# Side-chain changes in a minibinder against Giardia NIP7

The target was the 60S ribosome subunit biogenesis protein NIP7 homolog from *Giardia intestinalis*.

Target sequence: MRELKPEEVETVFGKLAKYIGKNVEKLIDRNDGKYVFRVLKDRVYYMSQQLEKMASNIPRKQLIGSGLLIGKFTHHKKFHIKITALPLLAVFAPYRIRITPASELSFLYKNDVMKSHITHMSEGIPDNAGVVIVSADDQPVGFGVTTKSGNEALNSDPASKIVIHQADVGEFLRDQDTMF

Starting minibinder: DSEALRRLRREIFMFGLRVLREKPSRKEIRRRLEEFVEEAKRRYDPNDPLIMVLLYGFEEFMRDWAEAMERQRQ

In silico complex, binder last:
């Protein structure tokens, strides 16, 4: 595994900051120690420094991955956050939106979140902000990006799209590699 | 060693699927994780670095998942 290049740091942290904002700095110095980001092929992993030292002794040809898969670089150096990052986003992201049990299935089928699907929103959600989507039982089920602020969403038509779908936990069933 | 690694990956995948389906409490997730890790340390070679990297990485993942559950209630 290799370190992120400076331009890659900006790209990856810029994407993460959409969900966790200023808390992106807290990803490095956590209560239980230091954490690092590493690249293997087009994939970005996040792990404790202790785990990274253990992985550093493994020949590159044998190493499949180490720690949490955050996401993948695409062509033209864009970065896509994968569903495997959900635990990290759910811990650090300030904004969440709860949806109805009926609309949970729709979201798990990659559909956007409509105004009528929403039962609760965090205070102060901006437009174009990353949010964690939670079930009626407050279980994280995925994440997306808002199309309007929380205040504007409250006054929106029931059929208005409020969150553009980005990833959902149903992906674990559709792609075994997504888990590890 | 290659077959052992594939077997552990499959077991980890199945553990994750059960958590998603059953939606256990944060405490139950921690309890199941402890049992899983203890059993894996008995069934797999603790001197195999590929096995240990995979196992400890999974443990870090599930700890964050359990923490995420706690944060959703606060």
């Amino acid at each position: 595994m290799r370190e992120l290049k400076p331009e890659e740091v900006e790209t990856v942290f810029g994407k993460l900051a959409k969900y966790i904002g200023k808390n992106v700095e807290k990803l490095i110095d956590r209560n239980d120690g230091k954490y690092v980001f590493r690249v293997l092929k087009d994939r970005v992993y996040y792990m404790s420094q202790q785990l990274e030292k253990m992985a550093s002794n493994i020949p590159r040809k044998q190493l499949i991955g180490s720690g949490l898969l955050i996401g993948k670089f695409t062509h033209h150096k864009k970065f896509h956050i994968k569903i495997t990052a959900l635990p990290l986003l759910a811990v650090f992201a300030p904004y969440r939106i709860r949806i109805t049990p009926a609309s949970e299935l729709s979201f798990l089928y990659k559909n956007d979140v409509m105004k009528s699907h929403i039962t609760h929103m965090s205070e102060g959600i901006p437009d174009n902000a990353g949010v964690v989507i939670v079930s009626a039982d407050d279980q994280p089920v995925g994440f997306g990006v808002t199309t309007k602020s929380g205040n504007e969403a409250l006054n929106s038509d029931p059929a208005s799209k409020i969150v553009i779908h980005q990833a959902d936990v149903g992906e674990f069933l559709r792609d075994q590699d997504t888990m590890f | 060693d290659s077959e052992a690694l594939r077997r552990l990956r499959r077991e980890i995948f199945m553990f994750g699927l059960r958590v998603l389906r059953e939606k256990p409490s944060r405490k139950e997730i921690r309890r199941r994780l402890e049992e899983f890790v203890e059993e894996a340390k008995r069934r797999y070679d603790p001197n195999d670095p590929l096995i240990m990297v995979l196992l400890y990485g999974f443990e870090e993942f599930m700890r964050d998942w359990a923490e995420a559950m706690e944060r959703q209630r606060q």

All structures and binding effects described here were computed, not measured.

## Helix 3 and its target surface

The first design, V53P/E67K, was predicted to bind more weakly than the starting sequence. In binder helix 3, V53 had rested against target L51, M54, A55, I58 and S66. Proline kept the last two and reached target L63, but left the others. Binder E67 had touched target V91, whereas K67 formed a salt bridge with target D32 and brought its positive charge close to target R30. Lost packing, helix strain from proline or repulsion could each have contributed.

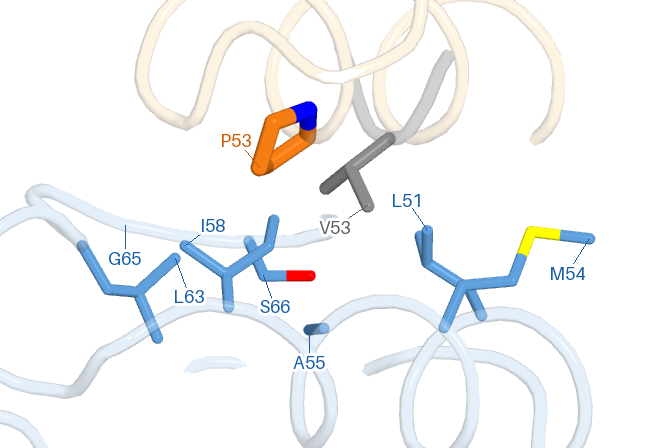
V53P near target L51, M54, A55, I58 and S66, with the old side chain gray, the new one orange and target residues blue. Each close-up shows one of several predicted models, with close polar atoms joined by dashes; some don't hold up in repeat predictions, and the text doesn't count them.

The calculation favored Q72W, near the end of the same helix. Tryptophan preserved the hydrogen bonds to target A90 and R96 and packed against A90, R96, V132 and V134, giving up glutamine's contacts with D138 and P140. Its broad ring probably covered this partly nonpolar patch better. This design became the parent sequence, on which further mutations were made.

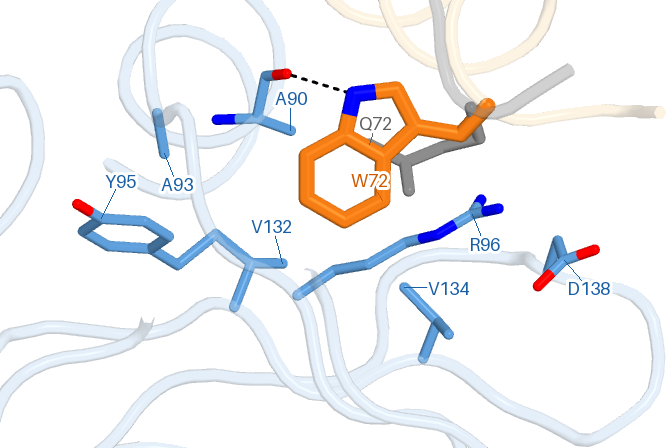
Q72W among target A90, R96, V132, V134 and D138.

Y56E/A68K was predicted to bind much more weakly than the parent sequence. Glutamate still touched target M54, as tyrosine had, though without an aromatic face to offer. Binder A68 had sat against target A90; the longer lysine reached V91 and F92 and approached the like charge of R30. Binder F58 and F61 also lost contact with target F180, suggesting a disturbance beyond the mutated sites.

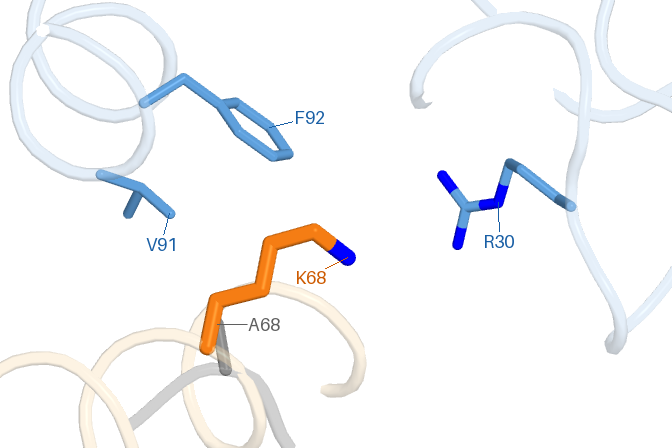
A68K near target R30, V91 and F92, with the old binder superimposed on the new pose.

Weaker binding was also predicted for E60D. Binder E60 had hydrogen-bonded to both the backbone and side chain of target S48 and lain against target L51, while aspartate scarcely reached either. Because the charge was unchanged, the loss of one methylene group of reach was the likely cause.

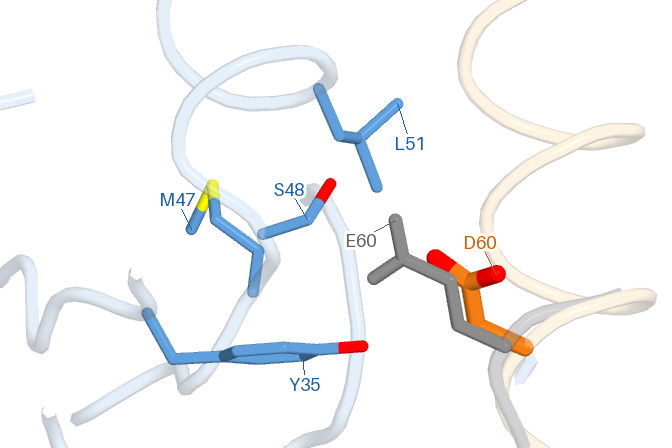
E60D beside target S48 and L51.

L50P/M69R was predicted to bind more tightly and became the parent sequence. P50 retained leucine's contact with target I58 but not with L63. It lay at the start of helix 3, where proline is generally easier to accommodate than farther in. R69 kept methionine's packing against target Q139 and added a hydrogen bond to the backbone of D137. A long, positive donor plausibly suited that acidic loop, although neither mutation was tested alone.

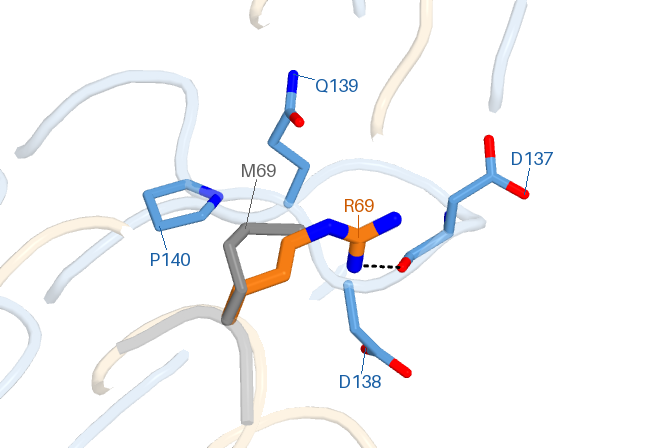
M69R beside target D137, D138, Q139 and P140.

The calculation strongly disfavored M52L/D64Y and could not place the binder reliably. In the parent sequence, binder M52 only grazed target M54, while D64 formed a salt bridge with target R30 and touched P87 and V91. Tyrosine removed the charge and added a bulky ring, but without a dependable structure the cause remained uncertain.

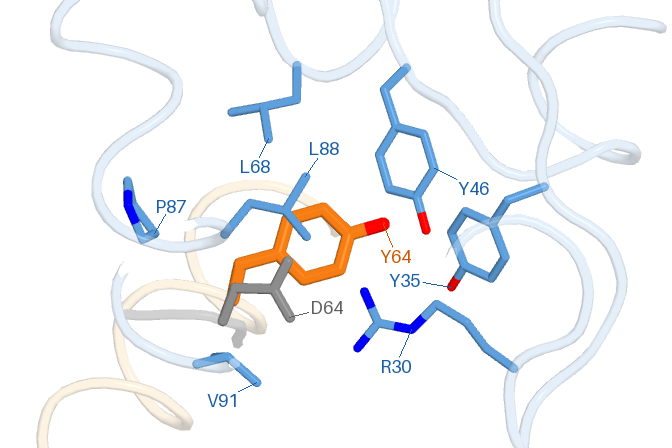
D64Y near target R30, P87 and V91.

## Helix 1 and the far end of helix 3

L20I/E60S was likewise strongly disfavored, with no trustworthy pose. In binder helix 1, L20 had packed against target V169 and made a backbone hydrogen bond to Q139. Isoleucine branches closer to the backbone and may have fitted differently. Serine, shorter even than aspartate, probably could not reproduce the bonds from binder E60 to target S48.

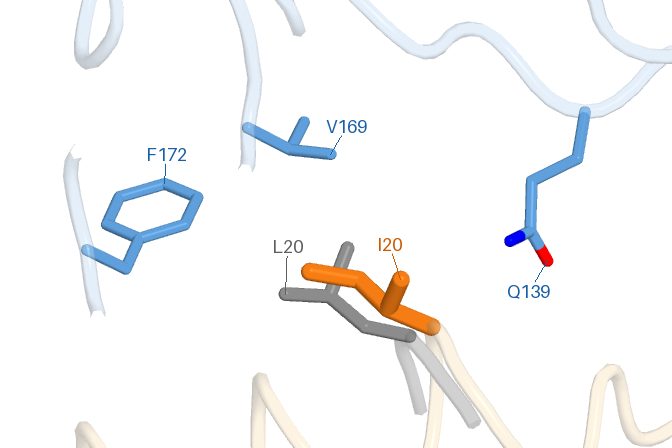
L20I near target Q139, V169 and F172.

Much weaker binding was predicted for L17Y/A68I. Tyrosine kept the contact that binder L17 had made with target L173. Isoleucine touched target P87, V91 and P140 in addition to A90, yet binder L20 lost its bond to target Q139 and binder F61 left target F180. As with lysine, a larger residue at position 68 may have pushed the binder out of place, though both had been paired with another mutation.

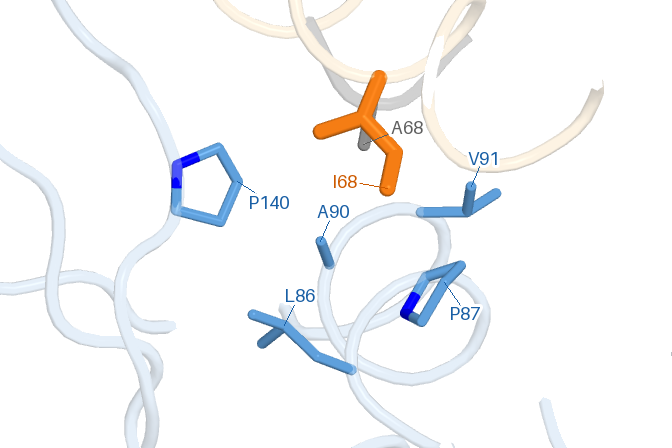
A68I among target P87, A90, V91 and P140.

L20K/R71K was strongly disfavored by the calculation. K20 hardly met target Q139 or V169, surrendering leucine's hydrogen bond and nonpolar packing. Binder R71 had bonded to the backbones of target A90, V91 and A93, whereas lysine bonded only to V91. The charge at position 71 was conserved, but an amine apparently could not span the acceptors reached by arginine's broad guanidinium group.

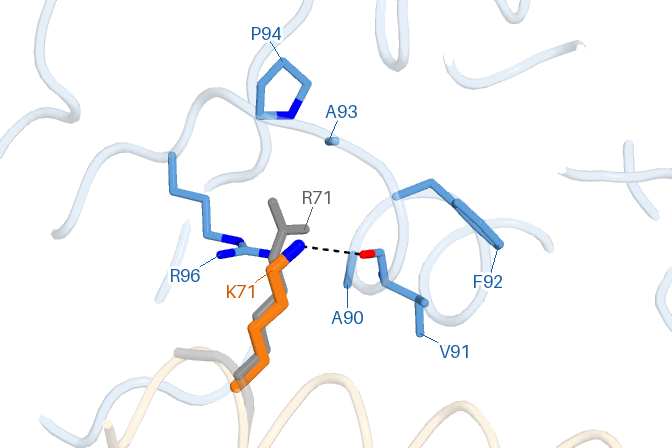
R71K beside target A90, V91 and A93.

F58W/R71E gave no reliable complex and was also strongly disfavored. Binder F58 had packed against the target's terminal F180, where tryptophan may have been too large. Glutamate at position 71 could not donate hydrogen bonds to the target carbonyls as arginine had. Either mutation might have accounted for the result.

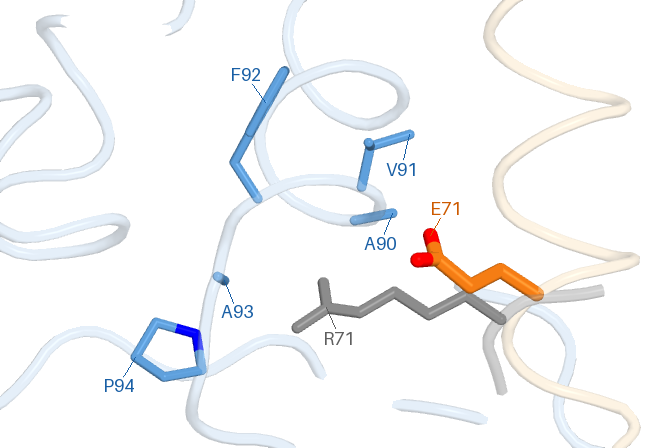
R71E near target A90, V91 and A93.

L5A, near the start of helix 1, was predicted to bind far more weakly. Leucine had made no persistent target contact, and alanine merely brushed target I64. Elsewhere, binder L20 lost its bond to target Q139, binder P50 left target I58, and binder E60 left target L51. The local contacts did not explain this; leucine may have supported the binder's own fold.

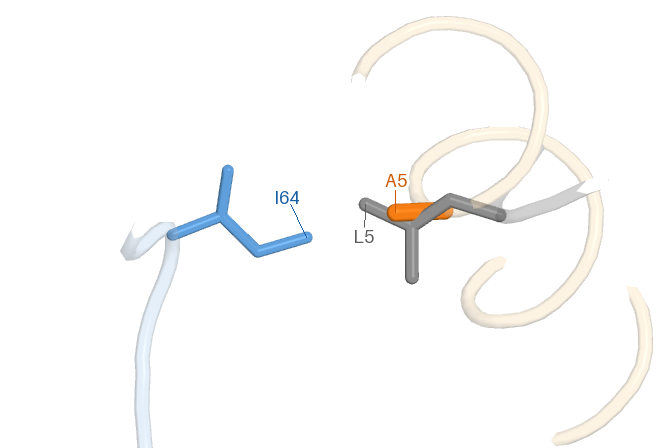
L5A near target I64.

The calculation strongly disfavored L20F/Y56H, leaving its pose unresolved. Phenylalanine placed a rigid ring where binder L20 had met target V169 and Q139, and histidine offered target M54 a smaller, more polar ring than tyrosine. Branched, charged and aromatic replacements for L20 had all appeared in disfavored designs. This suggested a preference for leucine, though no design isolated it.

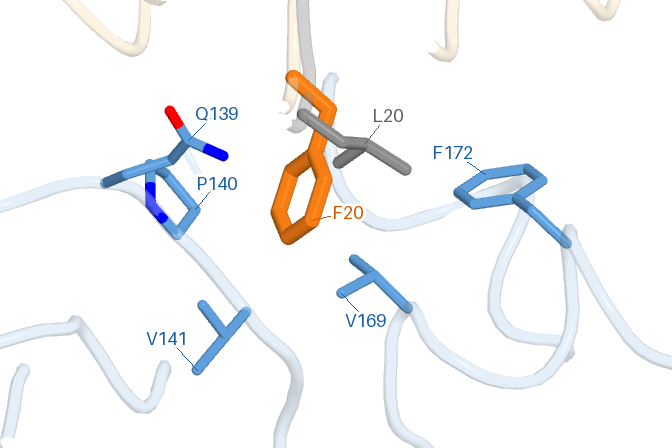
L20F near target Q139, V169 and F172.

## Target F172 and the flanking charges

Tighter binding was predicted for G16L/I51L, which became the parent sequence. Binder G16 had made no lasting target contact, while leucine packed against target F172. Binder R9 also regained a hydrogen bond to the backbone of target F180. Binder position 51 had no steady target contact with either side chain. The new packing and leucine's greater helix propensity than glycine were plausible explanations, but an internal effect of I51L could not be excluded.

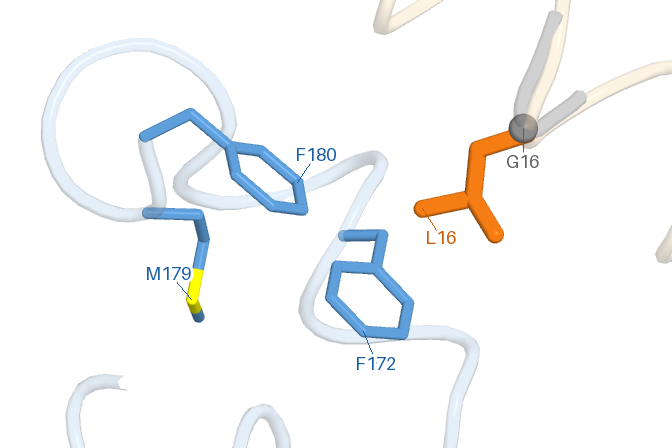
G16L near target F172, M179 and F180.

K23R left predicted binding essentially unchanged and was not carried forward. From the binder loop after helix 1, both lysine and arginine formed salt bridges with target E104 and D137 and packed against Q139. Either long, positive side chain appeared to satisfy this acidic site.

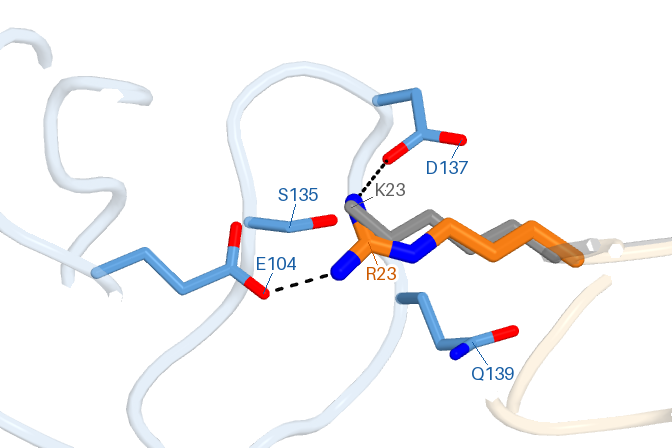
K23R among target E104, D137 and Q139.

The calculation was about neutral toward F13M/F15L, so the parent sequence stayed. Binder F13 had touched target L173, whereas the flexible methionine met F172, M179 and F180, apparently trading one nonpolar contact surface for another. Neither residue at binder position 15 engaged the target consistently.

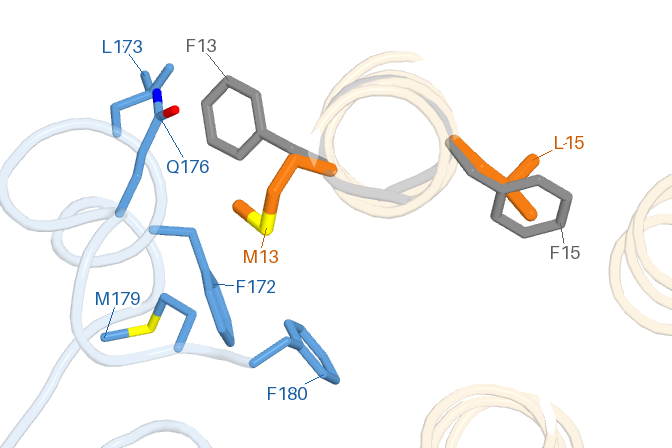
F13M/F15L, with target F172, L173, M179 and F180.

D64L was predicted to bind about as tightly as the parent sequence and was not retained. Leucine lost the salt bridge to target R30, kept contact with P87 and V91, and added L68 and L88. Binder E67 took over the pairing with R30. This exchange and the extra packing may have offset the loss, so a missing charge alone was unlikely to explain the earlier result for M52L/D64Y.

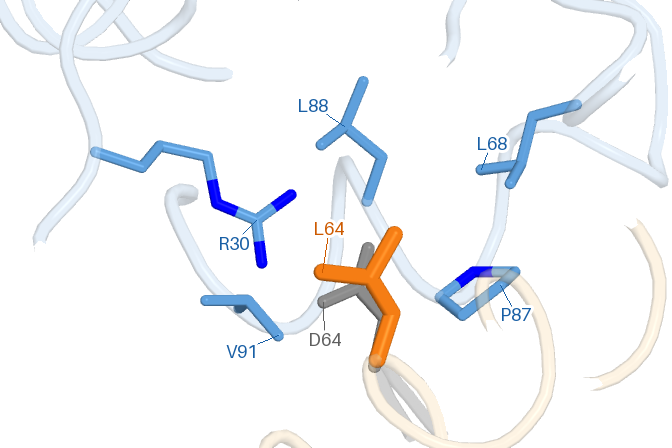
D64L among target R30, L68, P87, L88 and V91.

## The interface as a whole

The best design carried G16L/L50P/I51L/M69R/Q72W. It was predicted to bind much more tightly than the starting sequence, and its interface was modelled with confidence.

Final sequence: DSEALRRLRREIFMFLLRVLREKPSRKEIRRRLEEFVEEAKRRYDPNDPPLMVLLYGFEEFMRDWAEARERWRQ

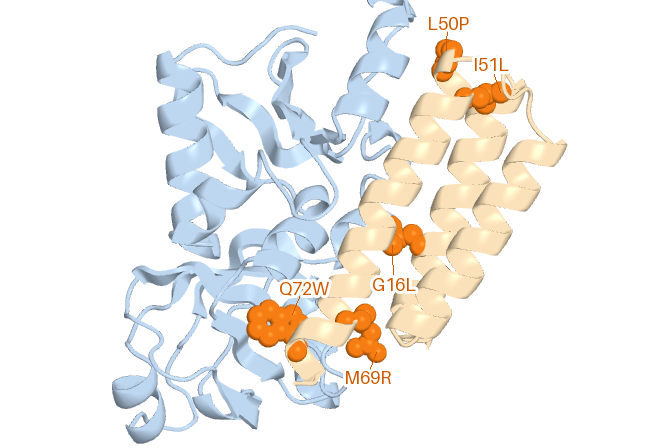
The final complex, with the target pale blue, the binder pale orange and side chains that differ from the start as orange spheres.

The predictions favored nonpolar side chains along helix 1, with binder L16 on target F172, L17 on L173 and L20 on V169. In helix 3, binder V53 covered the target patch around M54 and I58, while the aromatic F58 and F61 met target F180. The clearest single gain came from a large aromatic residue at binder position 72, beside target R96.

Among polar contacts, the calculation favored designs with long side chains: binder E60 to reach target S48, R69 for the backbone of target D137 and D138, and R71 for the backbone from target A90 to A93. Binder position 23 accepted lysine or arginine, position 64 aspartate or leucine, and position 13 phenylalanine or methionine.

The predictions argued most directly against shortening binder E60 or trimming L5. Paired mutations gave less certain grounds for avoiding proline at binder position 53, bulk at 68, replacement of L20, Y56 or R71, and added positive charge near target R30.